# Substitutions in a nanobody against the ATP synthase epsilon chain

The target is the ATP synthase epsilon chain from Alphaproteobacteria: MLKEMSDHHLSLQLVSPNQDFFEGIIDMVVLPGEDGDFSVLPEHAPIITYLRPGKITIIEEKNKEHIYFVGSGFVKVEKNNCQVLVDYIKKSSDFNIEISRQELSKLLTEIEKESDQTQLKSLLEKKEILEEEVSFLESMK

The starting nanobody, numbered sequentially rather than by an antibody scheme, is: QVQLVESGGGLVQAEGSLRLSCLVSGDVDNLNNMGWYRQAPGKQREFVARIFLDVFIRYADSVRGRFTISKDNSKKTLYLQMGSLQPEDTAVYYCRLFDGREYWGQGTQVTVSS

A model of the two together, with the target as the first chain:
Amino acid sequence: MLKEMSDHHLSLQLVSPNQDFFEGIIDMVVLPGEDGDFSVLPEHAPIITYLRPGKITIIEEKNKEHIYFVGSGFVKVEKNNCQVLVDYIKKSSDFNIEISRQELSKLLTEIEKESDQTQLKSLLEKKEILEEEVSFLESMK
Amino acid sequence: QVQLVESGGGLVQAEGSLRLSCLVSGDVDNLNNMGWYRQAPGKQREFVARIFLDVFIRYADSVRGRFTISKDNSKKTLYLQMGSLQPEDTAVYYCRLFDGREYWGQGTQVTVSS
Repeated sequence: MLKEMSDHHLSLQLVSPNQDFFEGIIDMVVLPGEDGDFSVLPEHAPIITYLRPGKITIIEEKNKEHIYFVGSGFVKVEKNNCQVLVDYIKKSSDFNIEISRQELSKLLTEIEKESDQTQLKSLLEKKEILEEEVSFLESMK
Repeated sequence: QVQLVESGGGLVQAEGSLRLSCLVSGDVDNLNNMGWYRQAPGKQREFVARIFLDVFIRYADSVRGRFTISKDNSKKTLYLQMGSLQPEDTAVYYCRLFDGREYWGQGTQVTVSS
């Protein structure tokens, strides 16, 4: 009788400065990498990379899904461990989509009027974050 | 087989200091998520301190400023330097490692007399 190996399980540890948010065995996690979203499954190659503010999707067994918005951070994947440290973790209930949409609309107007190249760069960075926030909230309906 | 063995507990007077050690033996995947917990008689086990990915340290509010967590990866040893000890710190202190599997030590008794 061969014992089934647990090496095909992925462990996620999701941590922020204020709390340990998640520790457990998962099927997959989708992370907001700085070059685009990427998925981590069991047997993923080792990687250390930065995360941008954005959506994180955690899929547990039986397709139990958890979706959060995270701040900037980084991830280390090694030996079926996915270890994530981010500035903050928020649920959709921590936001008001109408306020987020209004802030984005106001920001777009500010960008159209801004001629200072330094200020424009800062506004565009804020725009990217707020677009990710609105997209996250719209996906939650 | 993985073992976590705590040491350094004992009896100390109030305002005293102790240094706890936790030696990790066996084949673990990493040492990136380790911490200290404690359990006083008749109470639930509570968080004390954690070091995560060698870059992030968190303390319970009750020990911040008095306790210092550290780790020596080459010796596979986690430390807790406890200063300004008070009777309320009396508890069994446990070392925890999570590398995808959860490991606990047997605990070491710390007793602070007034």

All structures and binding effects here are computer predictions, not measurements.

1. What do Arg50Leu and Gly100Ser do to the starting nanobody, our first reference? Arg50 in CDR2 rests on target Val15, and Gly100 in CDR3 makes a backbone hydrogen bond with target Asn81. Predicted binding is much weaker. The nanobody shifts: Leu50 meets target Leu85, Ser100 finds no steady partner, and binder Asn30 and Asn32 lose their bonds to target Gln83. New contacts with target Pro17 apparently cannot compensate.

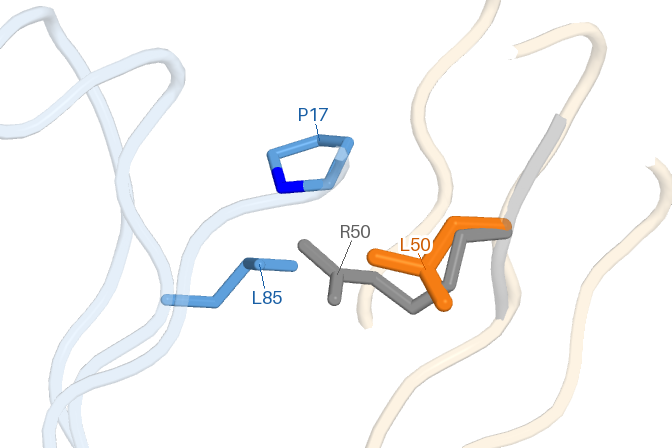
Arg50Leu near target Pro17 and Leu85, with the old binder overlaid on the new pose, the old side chain gray, the new one orange and target residues blue. Dashes in these pictures mark polar contacts in a single prediction; the text follows the consensus of the predictions, so the two can differ.

2. How does Asp29His fare with Phe52His? Asp29 in CDR1 touches target Lys79, while Phe52 in CDR2 covers target Gln13, Val15, Gln83, Val84 and Leu85. The candidate falls far behind in the prediction, with no reliable binding geometry. Histidine may be too polar for the valine and leucine surface under position 52, though losing Asp29 could also matter.

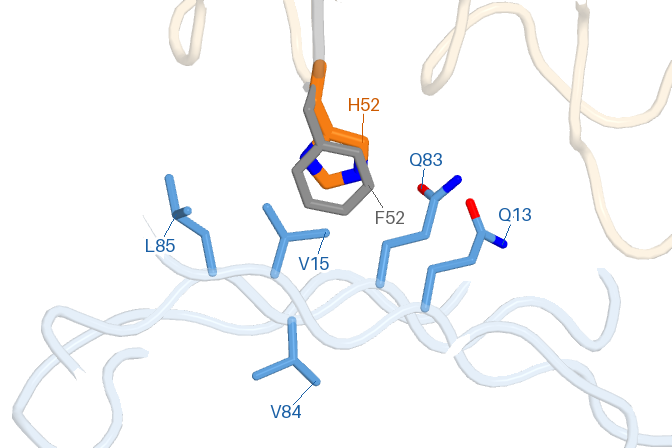
Phe52His overlaid on the reference pose, with target Gln13, Val15, Gln83, Val84 and Leu85.

3. What follows from Phe52Val and Phe56Val? Beside the patch under Phe52, binder Phe56 lies against target Val15, Ser16, Pro17 and Leu85. Predicted binding weakens greatly, and the nanobody cannot be placed with confidence. Valine is hydrophobic but short, so replacing both rings probably leaves too much surface uncovered.

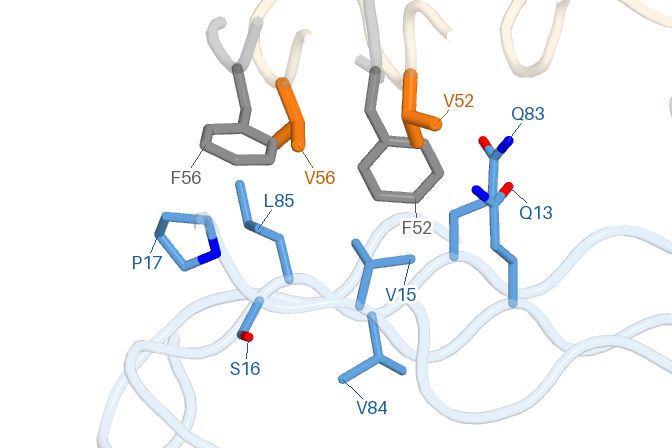
Phe52Val and Phe56Val with target Gln13, Val15, Pro17 and Leu85.

4. What about Asn30Ser with Phe56Leu? Asn30 in CDR1 hydrogen-bonds to target Gln83, and Phe56 spans target Val15 to Pro17 as well as Leu85. Predicted binding is stronger, and this candidate becomes the reference. Ser30 keeps the hydrogen bond with a shorter side chain, while Leu56 retains only target Pro17 and Leu85. Some neighboring packing also disappears, so the contacts do not explain the gain, and neither substitution can be credited alone.

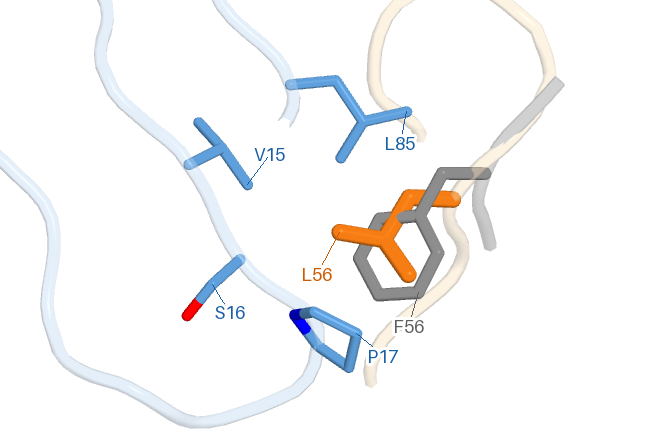
Phe56Leu with target Val15, Ser16, Pro17 and Leu85.

5. Where do Ser30Glu and Gly100Arg lead? Ser30 bonds to target Gln83, and the Gly100 backbone to target Asn81. The candidate comes out behind in the prediction. Glu30 forms a salt bridge with target Lys76 but sits near the like charge of target Glu78. Arg100 merely leans on Asn81, and binder Asp99 loses its own backbone bond there. Repulsion and lost hydrogen bonds plausibly outweigh the new ion pair.

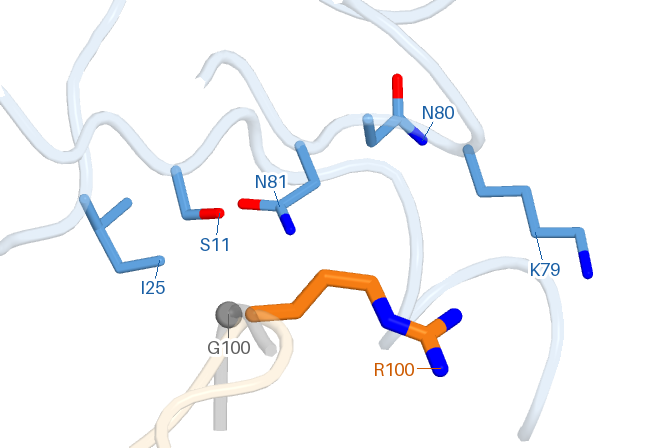
Gly100Arg with target Lys79, Asn80 and Asn81.

6. What is the effect of Asp29Gly and Leu53Ile? Asp29 contacts target Lys79, and Leu53 in CDR2 nestles against target Phe74, Lys76 and Gln83. Predicted binding is far weaker. Gly29 only grazes the target, and Ile53 keeps Phe74 and Gln83 but misses Lys76. Glycine may loosen CDR1, or isoleucine's branch near the backbone may fit less well.

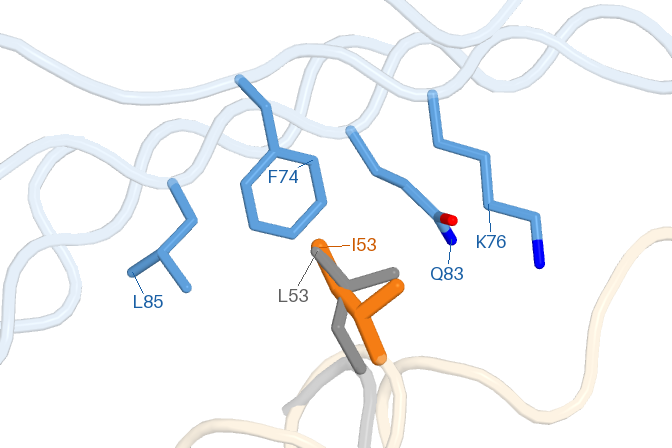
Leu53Ile with target Phe74, Lys76, Gln83 and Leu85.

7. How do Val55Leu and Asp99His compare with the reference? Val55 in CDR2 touches target Leu85, and Asp99 in CDR3 bonds through its backbone to target Asn81. They come out far behind in the prediction. Leu55 lies on target Phe74, His99 hardly reaches Asn81, and binder Ser30 loses its bond to target Gln83. Those missing bonds likely cost more than a new salt bridge from binder Asp29 to target Lys79 returns.

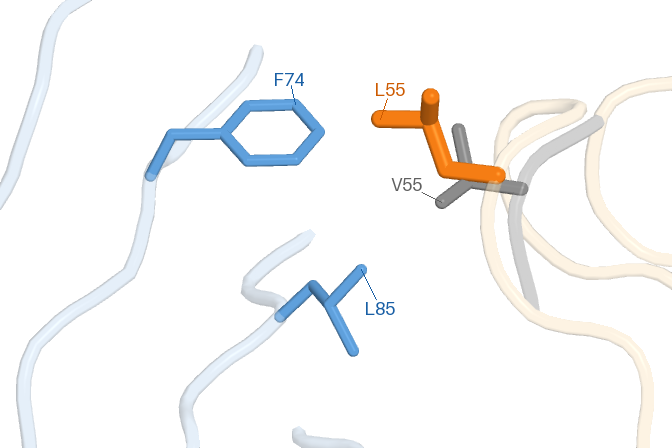
Val55Leu with target Phe74 and Leu85.

8. What happens with Asn33Thr and Phe98Val? Asn33 in CDR1 hydrogen-bonds to target Gln13 and Glu23, and Phe98 in CDR3 lies across the same pair. Much weaker binding is predicted. Both new residues keep Gln13 but lose Glu23, and the bond from binder Ser30 to target Gln83 also goes. The smaller side chains seem unable to bridge both partners.

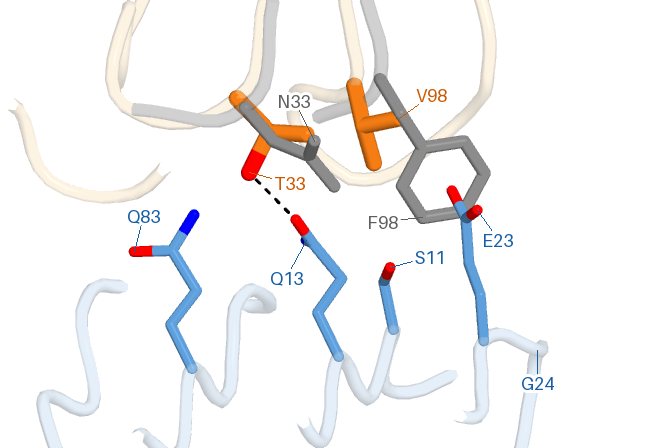
Phe98Val and Asn33Thr with target Gln13 and Glu23.

9. What do Val28Pro and Leu53Asp bring? Val28 in CDR1 only brushes target Lys79, whereas Leu53 sits against target Phe74, Lys76 and Gln83. The candidate lands far behind in the prediction, without a credible docked structure. Despite the nearby lysine, aspartate probably suits the face of Phe74 poorly, and proline may also distort CDR1.

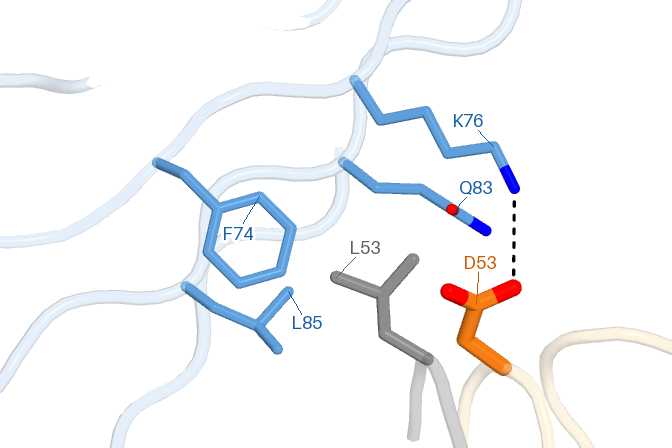
Leu53Asp with target Phe74, Lys76, Gln83 and Leu85.

10. How does the nanobody respond to Asp29Ser and Arg58Phe? Asp29 meets target Lys79, and Arg58 in CDR2 rests on target Gln19. Predicted binding is much weaker, and the placement becomes uncertain. Each substitution removes a charge facing a polar part of the target, so either could be responsible.

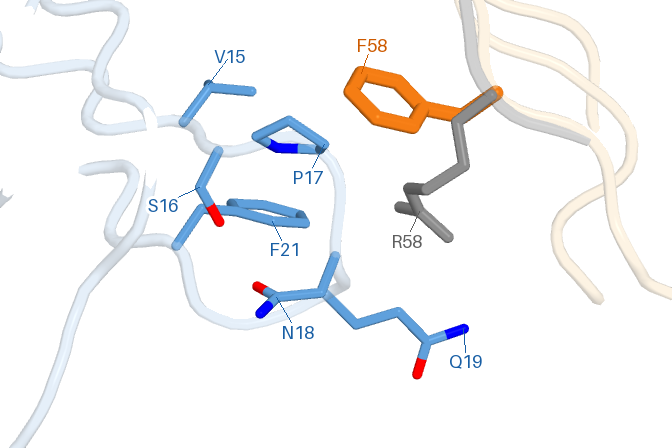
Arg58Phe overlaid on the reference pose, with target Pro17, Asn18 and Gln19.

11. What comes of pairing Phe98Val with Asp99Pro? Phe98 covers target Gln13 and Glu23, and the Asp99 backbone bonds to target Asn81. This pair trails far behind in the prediction. Both new residues make only glancing contact, and binder Ser30 and Asn33 lose their bonds to target Gln83 and Glu23, respectively. Valine again seems too small, while proline has no backbone NH to donate and may reshape CDR3.

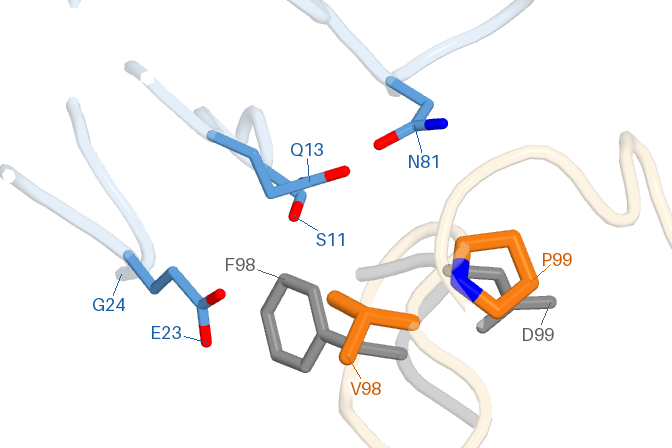
Phe98Val and Asp99Pro with target Gln13, Glu23 and Asn81.

12. Where do Leu56Asp and Phe98Tyr leave the design? Leu56 touches target Pro17 and Leu85, and Phe98 lies on target Gln13 and Glu23. The candidate comes out ahead in the prediction and becomes the reference. Tyr98 keeps the ring's contacts and adds a hydrogen bond to the backbone of target Gly24. Asp56 retains only Leu85, while binder Phe52 and Val55 regain target Leu85 and Phe74, respectively. The tyrosine hydroxyl is a plausible cause, though it is not tested alone.

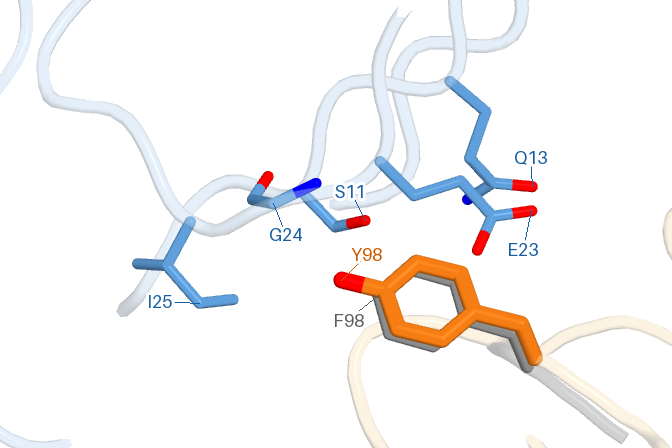
Phe98Tyr with target Gln13, Glu23 and Gly24.

13. What results from Phe52Arg and Arg96Lys? Phe52 occupies the patch around target Val15 and Leu85, and Arg96 in CDR3 forms a salt bridge with target Glu23. Predicted binding is far weaker, with no dependable model of the complex. Arginine probably brings an unwelcome charge to the hydrophobic patch, and lysine, though still positive, may not match the reach of Arg96.

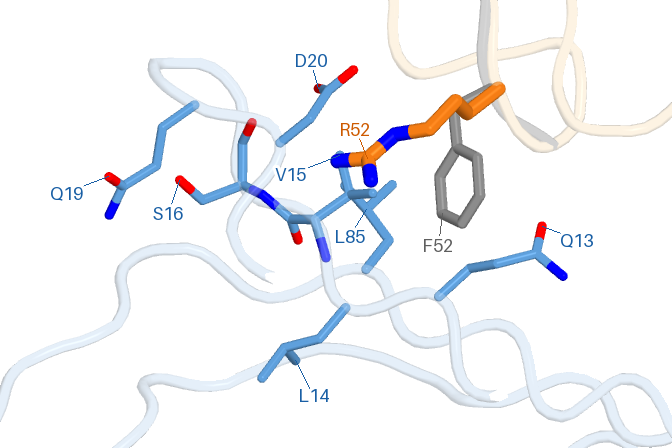
Phe52Arg overlaid on the reference pose, with target Gln13, Val15 and Leu85.

14. How do Leu53Thr and Asp99Tyr perform? Leu53 contacts target Phe74, Lys76 and Gln83, and Asp99 holds target Asn81 by a backbone bond. The prediction puts them far behind and leaves the orientation unresolved. Threonine, like isoleucine and aspartate, may fail to reproduce leucine's fit, while a bulky tyrosine could disturb CDR3.

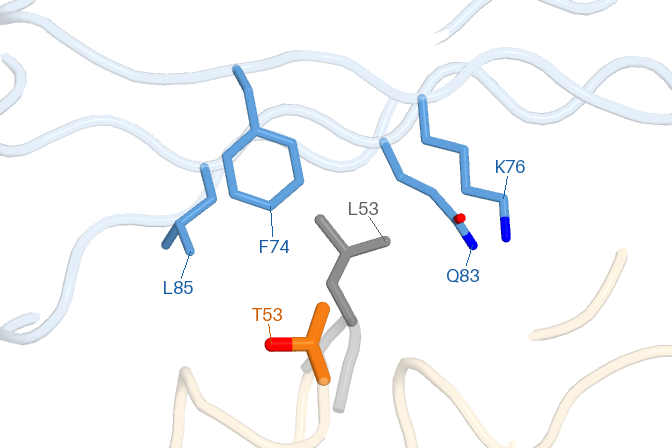
Leu53Thr overlaid on the reference pose, with target Phe74, Lys76 and Gln83.

15. What do Ser30Ala and Arg58Tyr change? Ser30 bonds to target Gln83, and in this reference Arg58 both touches target Gln19 and forms a salt bridge with target Asp20. Predicted binding becomes much weaker, and no convincing arrangement emerges. Alanine lacks the hydroxyl and tyrosine lacks the charge, so two polar anchors are presumably lost together.

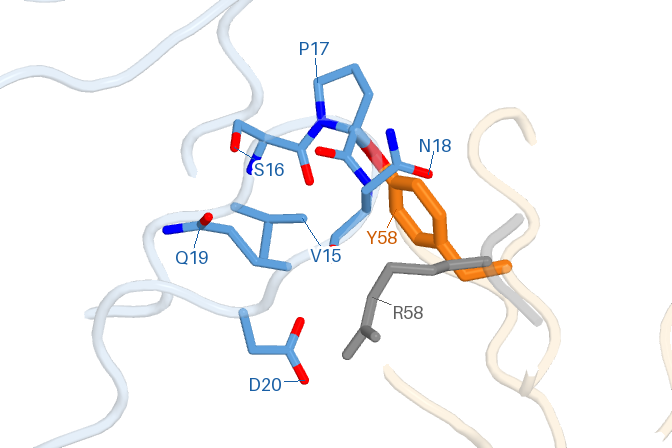
Arg58Tyr with target Asn18, Gln19 and Asp20.

16. What is the result of Asn32Glu with Phe52Leu? Asn32 in CDR1 hydrogen-bonds to target Gln83, which Phe52 also touches along with Gln13, Val15, Val84 and Leu85. The candidate comes out far behind in the prediction, with no trustworthy placement. Leucine may lack the ring's breadth, and glutamate is longer than asparagine and cannot donate a side-chain hydrogen bond.

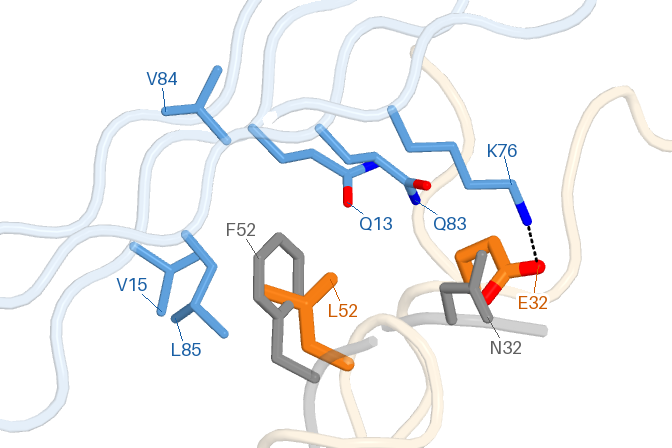
Phe52Leu and Asn32Glu with target Gln13, Val15, Gln83 and Leu85.

The best design is candidate 12, which differs from the start by Asn30Ser, Phe56Asp and Phe98Tyr. Its modelled interface is confident, and its predicted binding is much stronger than that of the starting nanobody.

Its sequence is: QVQLVESGGGLVQAEGSLRLSCLVSGDVDSLNNMGWYRQAPGKQREFVARIFLDVDIRYADSVRGRFTISKDNSKKTLYLQMGSLQPEDTAVYYCRLYDGREYWGQGTQVTVSS

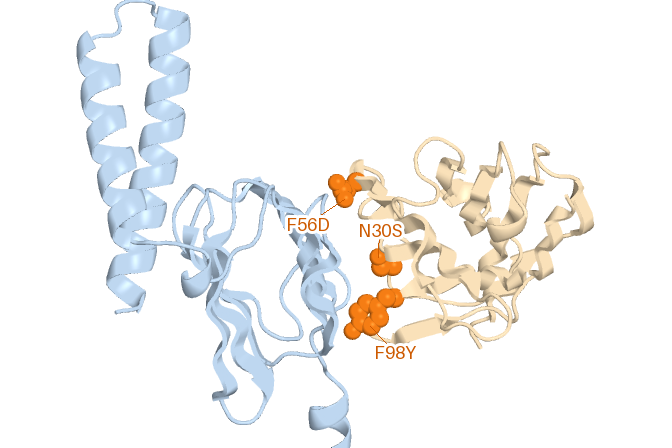
The final complex, with the target pale blue, the binder pale orange and side chains that differ from the start as orange spheres.

The predictions favor a hydrophobic core on the target's strands: binder Phe52 over target Val15, Val84 and Leu85, with binder Leu53 and Val55 against target Phe74. Binder position 56 needs no ring and can carry leucine or aspartate. Position 98 favors an aromatic side chain across target Gln13 and Glu23, with tyrosine also reaching the Gly24 backbone.

Around this core, the predictions favor small polar side chains and complementary charges. Binder Ser30 and Asn32 bond to target Gln83, binder Asn33 to target Gln13 and Glu23, and the binder Asp99 backbone to target Asn81. Binder Arg50 and Arg58 pair with target Asp20, binder Arg96 pairs with target Glu23, and binder Asp29 rests on target Lys79.

The predictions disfavor replacing Phe52, Leu53, Asp29 or Asp99, shrinking position 98 to valine, exchanging the interface arginines, or placing glutamate at position 30 near target Glu78. Because every candidate carries two substitutions, these preferences are inferences, firmest where several replacements point the same way.